The target is a Tox-PL-2 domain-containing protein from Cyanobacteriota. Its site is made mostly of loops, with a few helical residues, and mixes hydrophobic side chains with acidic and other polar groups. The binder is an antibody Fv, with its heavy and light chains each numbered sequentially rather than by an antibody scheme.

Target sequence: MQEVLCLTNGADDSVIADLEEAIGNLVVRFPLLHCEECARTLKRWLKQRGIPGKLWRLSTQYDNEDFILSDRLEQQGCSETITENGVHYGVEVYGKIFDNLSRQGLSLEDWVQDFTSLSNQFTVEVIEEF

Starting design: VH: EVQLVQSGAEVKKPGESLKISCKGSGYTFRDDNIGWVRQMPGKGLEWMGYIDLKKSKARYSEKFKVQVTISADKSISTAYLQWSSLKASDTAMYYCARGARRPEHGFAFDVWGQGTLVTVSS VL: DIVMTQTPLSLSVTPGQPASISCRSSQSLVFSKDIYALHWYLQKPGQSPQLLIYEASNRFSGVPDRFSGSGSGTDFTLKISRVEAEDVGVYYCMQTRGLKYTFGQGTKVEIK

This is the structural model for those sequences.
């Protein structure tokens, strides 16, 4: 049975932490190269619970930049690309962006700085607010 | 002319701290990476890490991540390599090098400093 | 970490003869379509290293055309078509495919 989340201005830190734990458990189920499916699943999960968020897209700027590397993965000894088309998605919830690369969300600044491409130039945009 | 100029040779004792420098000139310092490479006497090159100056983020070889600190002061176009407690096994030549970003030369080290010899002995 | 293995570790070459140095990586160095994150350096005796070849096959400015690089995936080769006296030194490959870079062990080239 789902608990009813009563969202108010200045929601309790423990309620936010519980929400973030639930989101983290969801997003880590998605393997590399499934960031879009992860983001859309999380968006649907949040909408069903009346929780607002933003869908973010990060894109490389040049046609030959198909790969993006993640510091979070490199810290785990993984040098694999997180994308093969130069695009990665994340979902912002209460100021933190979640994706399939870690349980914990990141601020926008930290999320963008986690990524490396050949040019290190990205287009970062909100493609949907819900 | 793009140049990297390193601080002078150091003779130290085990347990002492040390901070060596690498000053860039002739280009926009804050746009590129500065890497550090160790070469022990008679041995090959070992990548220690680099600082991504655009992100102000250092990245380290697993071997060196607890042994050294890589930093920079962008206002004076200088990168640093620092030990809190030197060991005799730290005796080596240390190079800094620029990792130019695309479209220049990818992340290849295209400009190298002259090296700083660090000697650590009792 | 991506391991880089060079062969041979040492080479003695008669002046004017070709030389070939191999570099193998523990995983693919494809960084993007048609981009291989593999670079070659020369360290002449008593000098700092210098860039020769970047992204597998591109000669750095001022590098003579007797130096060429080739390869893809995990296997890369540096060739010197006619070795000259000033080519003496240690040759290194280096990968920048990951966020943590790795050098090969080096190949010492000497003149017979």
């Amino acid at each position: 049975m789902q608990e009813v989340l009563c969202l108010t201005n200045g929601a309790d830190d423990s309620v936010i932490a519980d929400l973030e734990e639930a989101i983290g458990n969801l997003v880590v189920r998605f393997p590399l190269l499934h960031c879009e499916e992860c983001a859309r699943t999380l968006k649907r999960w949040l909408k069903q619970r009346g929780i607002p968020g933003k869908l973010w897209r990060l894109s490389t700027q040049y046609d030959n930049e198909d790969f993006i590397l993640s510091d979070r993965l490199e810290q785990q000894g993984c040098s694999e690309t997180i994308t093969e088309n130069g695009v990665h998605y994340g979902v912002e919830v209460y100021g933190k962006i979640f994706d399939n690369l870690s349980r914990q969300g990141l601020s926008l600044e930290d999320w963008v700085q986690d990524f490396t491409s050949l040019s290190n130039q990205f287009t970062v945009e909100v493609i949907e607010e819900f | 002319e793009v140049q990297l100029v390193q601080s002078g040779a150091e003779v130290k004792k085990p347990g002492e701290s040390l901070k060596i420098s690498c000053k860039g000139s002739g280009y926009t310092f804050r746009d590129d990476n500065i890497g550090w490479v160790r070469q022990m006497p008679g041995k090959g090159l070992e990548w220690m890490g680099y600082i991504d100056l655009k992100k102000s983020k250092a990245r380290y070889s697993e071997k060196f991540k607890v042994q050294v600190t890589i930093s920079a002061d962008k206002s004076i176009s200088t990168a640093y390599l620092q030990w809190s407690s030197l060991k005799a096994s730290d005796t080596a030549m240390y190079y800094c090098a620029r990792g130019a970003r695309r479209p220049e030369h990818g992340f290849a080290f295209d400009v190298w400093g002259q090296g700083t010899l660090v000697t650590v002995s009792s | 970490d991506i391991v880089m293995t060079q062969t041979p570790l040492s080479l003695s070459v008669t002046p004017g003869q070709p030389a070939s140095i191999s570099c193998r990586s523990s995983q693919s160095l494809v960084f993007s379509k048609d981009i291989y994150a593999l670079h070659w350096y020369l360290q002449k005796p008593g000098q700092s290293p210098q860039l020769l070849i970047y992204e597998a096959s591109n000669r750095f400015s001022g590098v003579p055309d007797r130096f060429s690089g080739s390869g893809s995936g995990t296997d890369f080769t540096l060739k010197i078509s006619r070795v000259e006296a000033e080519d003496v030194g240690v040759y290194y490959c280096m990968q920048t495919r990951g966020l943590k870079y790795t050098f090969g062990q080096g190949t010492k080239v000497e003149i017979k």

All structures and outcomes here are computed, and none has been confirmed by experiment. Each round is compared with the baseline, the best design up to that point.

## Round 1: light Leu99

Changing light leucine 99 to isoleucine is expected to hurt. In CDR-L3, the leucine rests against target Leu69, Asp71, Glu74 and Thr116. The variant cannot be placed reliably on the target, so its contacts are unknown. Isoleucine is equally hydrophobic but branches nearer the backbone, which suggests that shape matters here. Leucine stays.

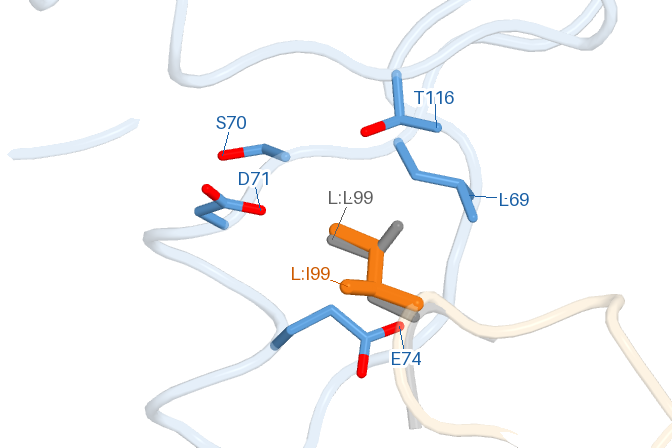
Light leucine 99 (gray) to isoleucine (orange), with target Leu69, Asp71, Glu74 and Thr116 in blue. Only one of the repeated predictions is pictured each time, with dashes for its possible hydrogen bonds; a bond that most other predictions lack is treated as absent in the text.

## Round 2: light Val30

The substitution of light valine 30 to tryptophan, in CDR-L1, leaves predicted binding about the same. Valine only grazes target Phe67, whereas the larger indole packs against it. Elsewhere, heavy Arg101 gains a hydrogen bond to the backbone of target Ser119, while light Ile35 loses contact with target Leu118. These changes may cancel, and the baseline stands.

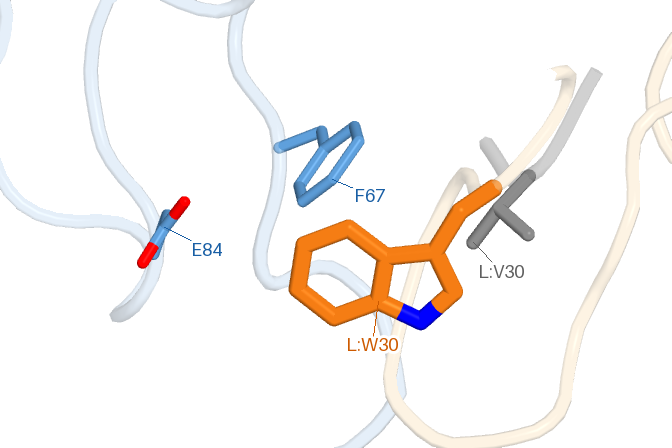
Light valine 30 to tryptophan, with target Phe67 and Glu84.

## Round 3: light Ser32 and Leu99

Combining light serine 32 to arginine with light leucine 99 to isoleucine gives a far poorer predicted binder. The CDR-L1 serine hydrogen-bonds to the backbone of target Asn64, but there is no dependable model of the new complex for comparison. Since isoleucine alone costs less, the bulky arginine probably adds to the penalty. Neither is kept.

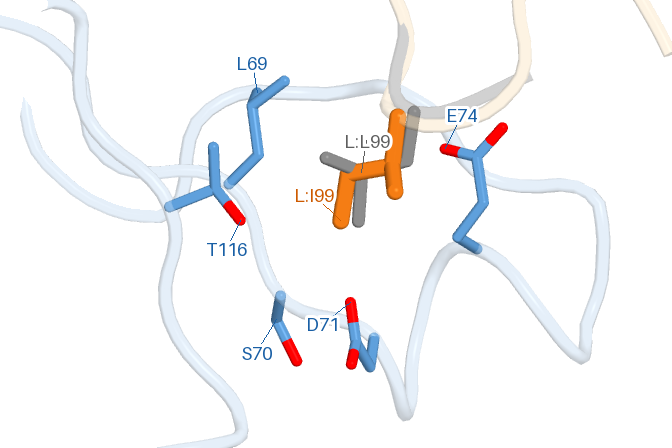
Light leucine 99 to isoleucine, with target Leu69, Asp71, Glu74 and Thr116.

## Round 4: heavy Arg101 and Arg102

In CDR-H3, heavy arginine 101 to proline and heavy arginine 102 to valine are together expected to help greatly. Heavy Arg101 hardly reaches target Ser119, while proline lies against both Ser119 and Asn120. The valine preserves its predecessor's contact with target Leu118, adds a backbone-to-backbone hydrogen bond to it, and meets Ser119. Heavy Lys54 also gains a bond to the backbone of target Asn120. This round cannot divide the credit, and both substitutions enter the baseline.

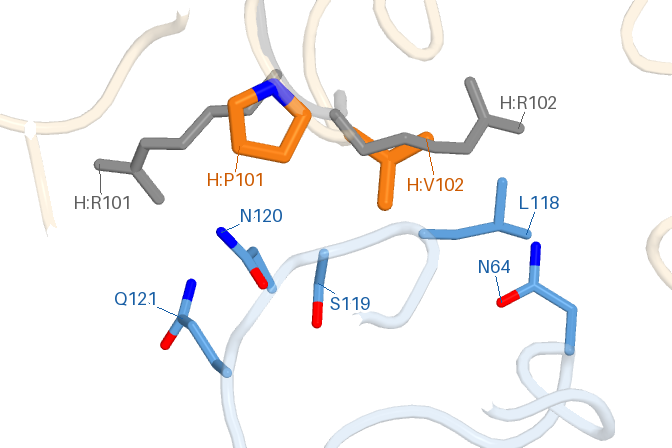
Heavy arginine 101 to proline and arginine 102 to valine, with target Leu118, Ser119 and Asn120.

## Round 5: heavy Val102

Returning heavy valine 102 to arginine yields a better predicted binder, which becomes the baseline. Both residues contact target Leu118 and form the backbone bond, and arginine gives up the packing on target Ser119, so the contacts do not explain the gain.

The design now differs from the start only by heavy Pro101, which isolates proline as the source of the large improvement. Its ring restricts backbone rotation and may hold CDR-H3 in a shape that pairs with the target loop.

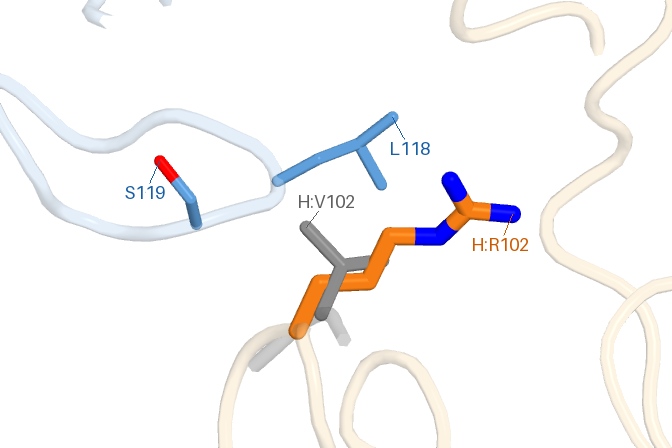
Heavy valine 102 to arginine, with target Leu118 and Ser119.

## Round 6: heavy Arg102 and Phe107, light Lys33

Heavy arginine 102 to tyrosine, heavy phenylalanine 107 to glycine and light lysine 33 to arginine together make little predicted difference. Tyrosine retains the interactions with target Leu118, reaches Tyr62 and hydrogen-bonds to Asn64. In CDR-L1, where lysine makes only glancing contact, arginine forms a salt bridge with target Asp66 and a bond to the Asp63 backbone. Glycine, lacking a side chain, forfeits the phenylalanine's packing on target Leu118, and heavy Pro101 loses target Asn120. The losses plausibly offset the gains, and the baseline is unchanged.

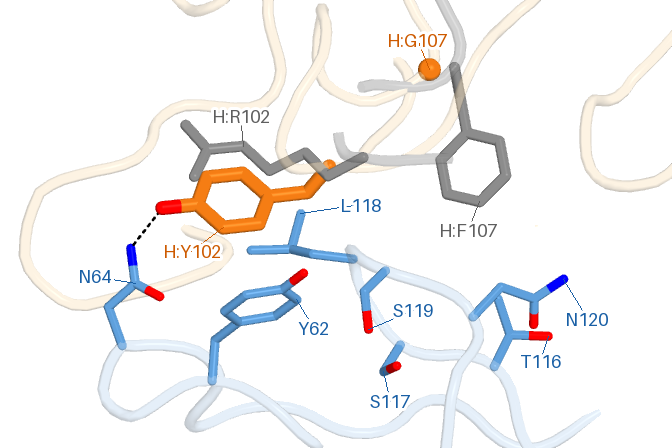
Heavy arginine 102 to tyrosine and phenylalanine 107 to glycine, with target Tyr62, Asn64 and Leu118.

## Round 7: light Arg97

Light arginine 97 to tryptophan, in CDR-L3, is expected to hurt. Arginine donates a hydrogen bond to the backbone of target Ser79. Tryptophan trades that bond for packing across target Phe67, Leu69, Ser79 and Glu80. The broader contact apparently does not replace a charged donor on this acidic surface, so arginine remains.

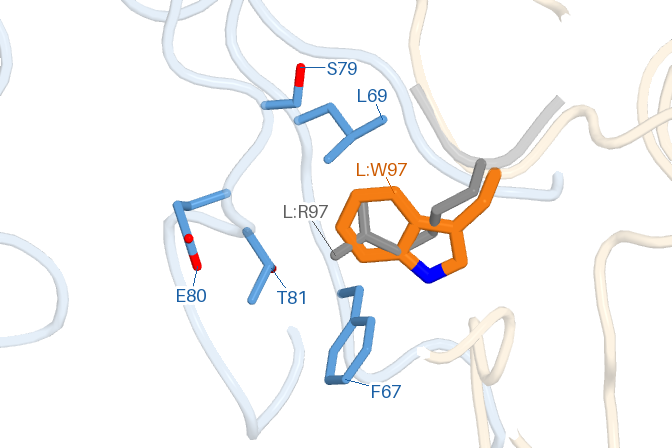
Light arginine 97 to tryptophan, with target Phe67, Leu69, Ser79 and Glu80.

## Round 8: light Leu99

With light leucine 99 to tyrosine, the design is a far poorer predicted binder. Tyrosine keeps all of leucine's partners and adds hydrogen bonds to target Leu69, Asp71 and Thr116, although light Lys100 loses target Glu74. The contacts alone would not suggest so large a penalty. Accommodating the ring and stripping water from its hydroxyl may cost more than the bonds return. As with isoleucine, leucine seems the closer fit and is retained.

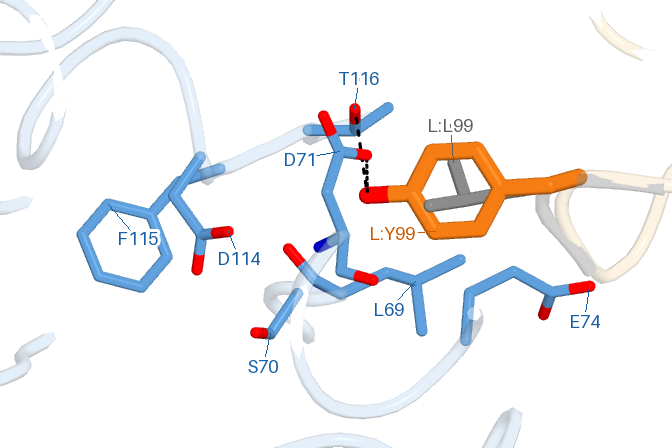
Light leucine 99 to tyrosine, with target Leu69, Ser70, Asp71, Glu74 and Thr116.

## Round 9: light Val30, Ala37 and Gly98

Three light-chain substitutions, valine 30 to arginine, alanine 37 to leucine and glycine 98 to threonine, are jointly expected to help. Each original residue makes little or no contact. Now light Arg30 lies against target Phe67, light Leu37 reaches target Leu118, and light Thr98 meets target Ser79. Light Ser32 also gains a hydrogen bond to target Asp66. The larger side chains probably fill gaps along CDR-L1 and CDR-L3, though none can be credited individually. All three join the baseline.

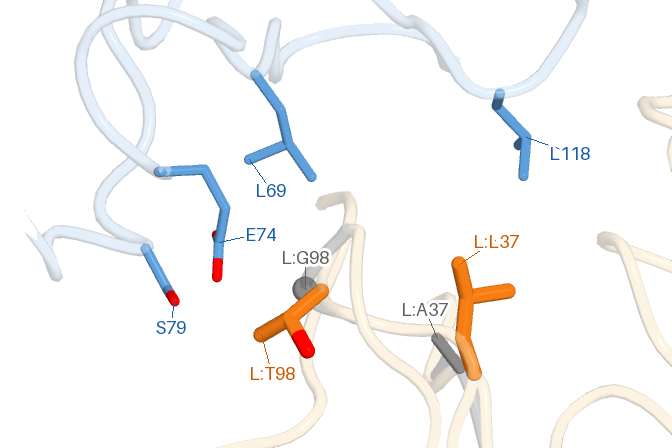
Light glycine 98 to threonine and alanine 37 to leucine, with target Leu69, Ser79 and Leu118.

## Round 10: heavy Pro101, light Arg97

Pairing heavy proline 101 to glutamate with light arginine 97 to alanine is expected to hurt severely. Glutamate hydrogen-bonds to target Asn120 but lacks proline's contact with Ser119, and alanine cannot supply the bond to target Ser79. The binder shifts on the target, and CDR-L1 loses contacts too. Earlier rounds suggest that both positions matter, so either substitution could contribute. Both are discarded.

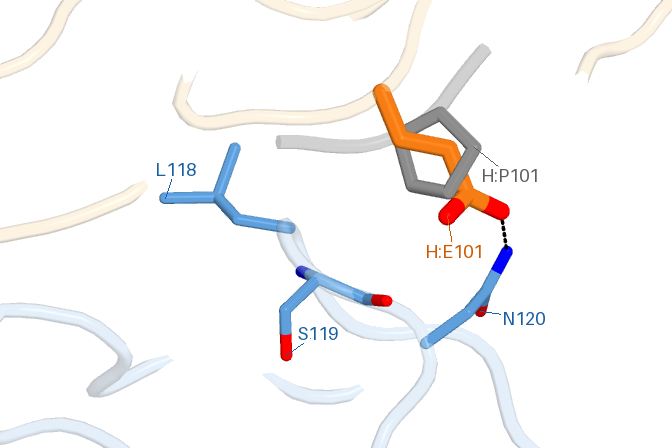
Heavy proline 101 to glutamate, with target Leu118, Ser119 and Asn120.

## Round 11: heavy Arg102

On its own, heavy arginine 102 to valine makes a poorer predicted binder. Local contacts with target Leu118 and Ser119 are unchanged, but light Arg30 loses target Phe67 and light Ser32 loses its bond to target Asp66. The effect may therefore be indirect. The ranking agrees with round 5, and arginine stays.

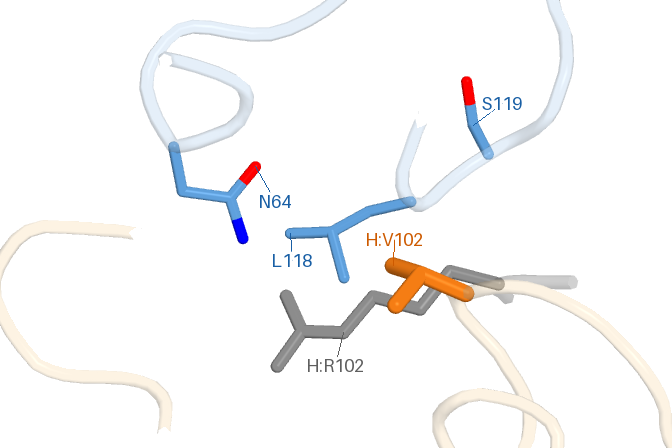
Heavy arginine 102 to valine, with target Asn64, Leu118 and Ser119.

## Round 12: heavy Arg102

Heavy arginine 102 to phenylalanine is expected to be roughly neutral. The backbone bond and existing packing at this position persist, and the ring reaches target Tyr62, while light Ile35 loses target Leu118. Because phenylalanine matches arginine where valine falls short, size or the absence of branching near the backbone may count for more than charge. The baseline keeps arginine.

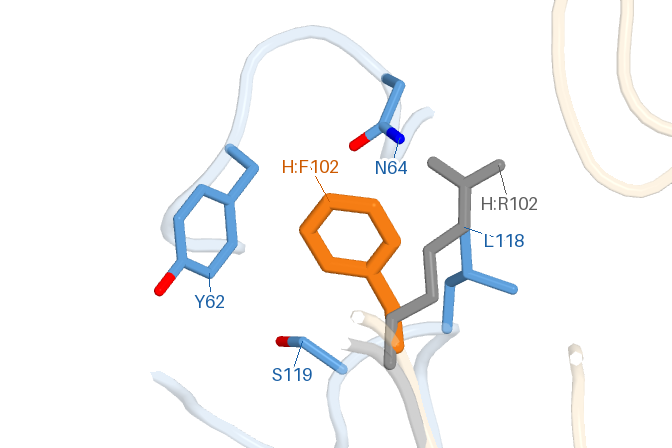
Heavy arginine 102 to phenylalanine, with target Tyr62, Leu118 and Ser119.

## Round 13: light Phe31 and Thr98

Light phenylalanine 31 to tyrosine, together with light threonine 98 to lysine, produces a poorer predicted binder. Phenylalanine covers target Leu69, Ser117 and Leu118. Tyrosine leaves the first two for target Glu65 and Phe67, and bonds to the backbone of Phe67 and Leu118. Lysine keeps threonine's contact with target Ser79 and bonds to its backbone, but light Arg97 loses its own bond there. The new polar interactions seem to displace useful existing ones, although the responsible substitution is not isolated. Neither is adopted.

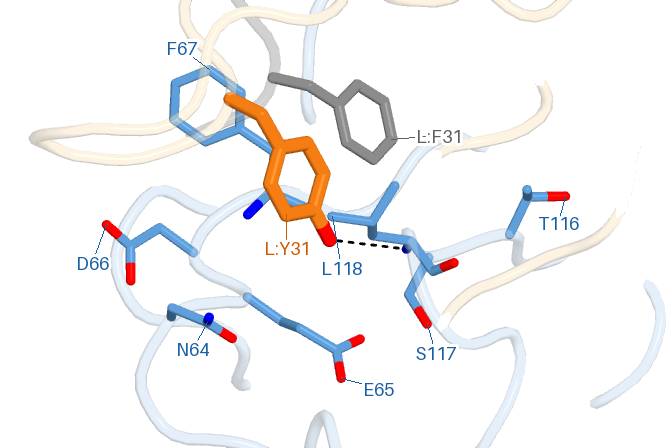
Light phenylalanine 31 to tyrosine, with target Glu65, Phe67, Ser117 and Leu118.

## Round 14: heavy Phe107, light Lys100

The combination of heavy phenylalanine 107 to leucine and light lysine 100 to arginine is expected to hurt. In CDR-H3, leucine fails to maintain the ring's contact with target Leu118. In CDR-L3, arginine only brushes target Glu74, against which lysine packs. Both substitutions are chemically conservative, yet each sacrifices a contact, and either could explain the result. The baseline holds.

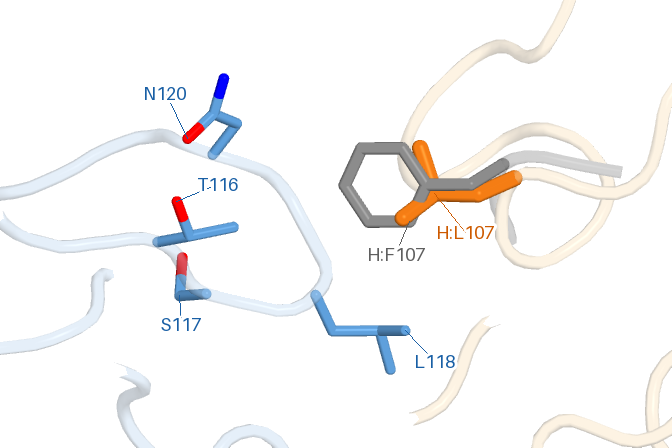
Heavy phenylalanine 107 to leucine, with target Thr116, Ser117, Leu118 and Asn120.

## The resulting design

The best of the series is the round 9 baseline, a far better predicted binder than the start, with a confidently modelled interface. It carries heavy Pro101 and light Arg30, Leu37 and Thr98.

Final design: VH: EVQLVQSGAEVKKPGESLKISCKGSGYTFRDDNIGWVRQMPGKGLEWMGYIDLKKSKARYSEKFKVQVTISADKSISTAYLQWSSLKASDTAMYYCARGAPRPEHGFAFDVWGQGTLVTVSS VL: DIVMTQTPLSLSVTPGQPASISCRSSQSLRFSKDIYLLHWYLQKPGQSPQLLIYEASNRFSGVPDRFSGSGSGTDFTLKISRVEAEDVGVYYCMQTRTLKYTFGQGTKVEIK

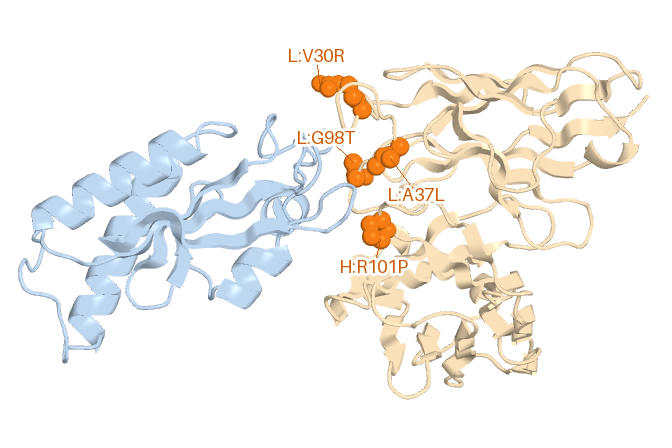
The whole complex, with the target pale blue, the binder pale orange and side chains that differ from the start as orange spheres.

The predictions favor a binder that surrounds target Leu118 with hydrophobic side chains, here heavy Phe107 and light Phe31, Ile35 and Leu37. Along the same target loop they favor proline at heavy 101, followed by arginine or, about equally, phenylalanine. Leucine is preferred at light 99 and arginine at light 97, while larger residues at light 30, 37 and 98 help as a group. In CDR-H2, heavy Lys57 and Arg59 form salt bridges with target Asp71, and heavy Lys55 bonds to target Gln113, Phe115 and Thr116, though no round varies these positions.

The predictions argue against isoleucine or tyrosine at light 99, tryptophan at light 97 and valine at heavy 102. Less certainly, they discourage shrinking heavy Phe107 or adding hydrogen bonds at the expense of established packing.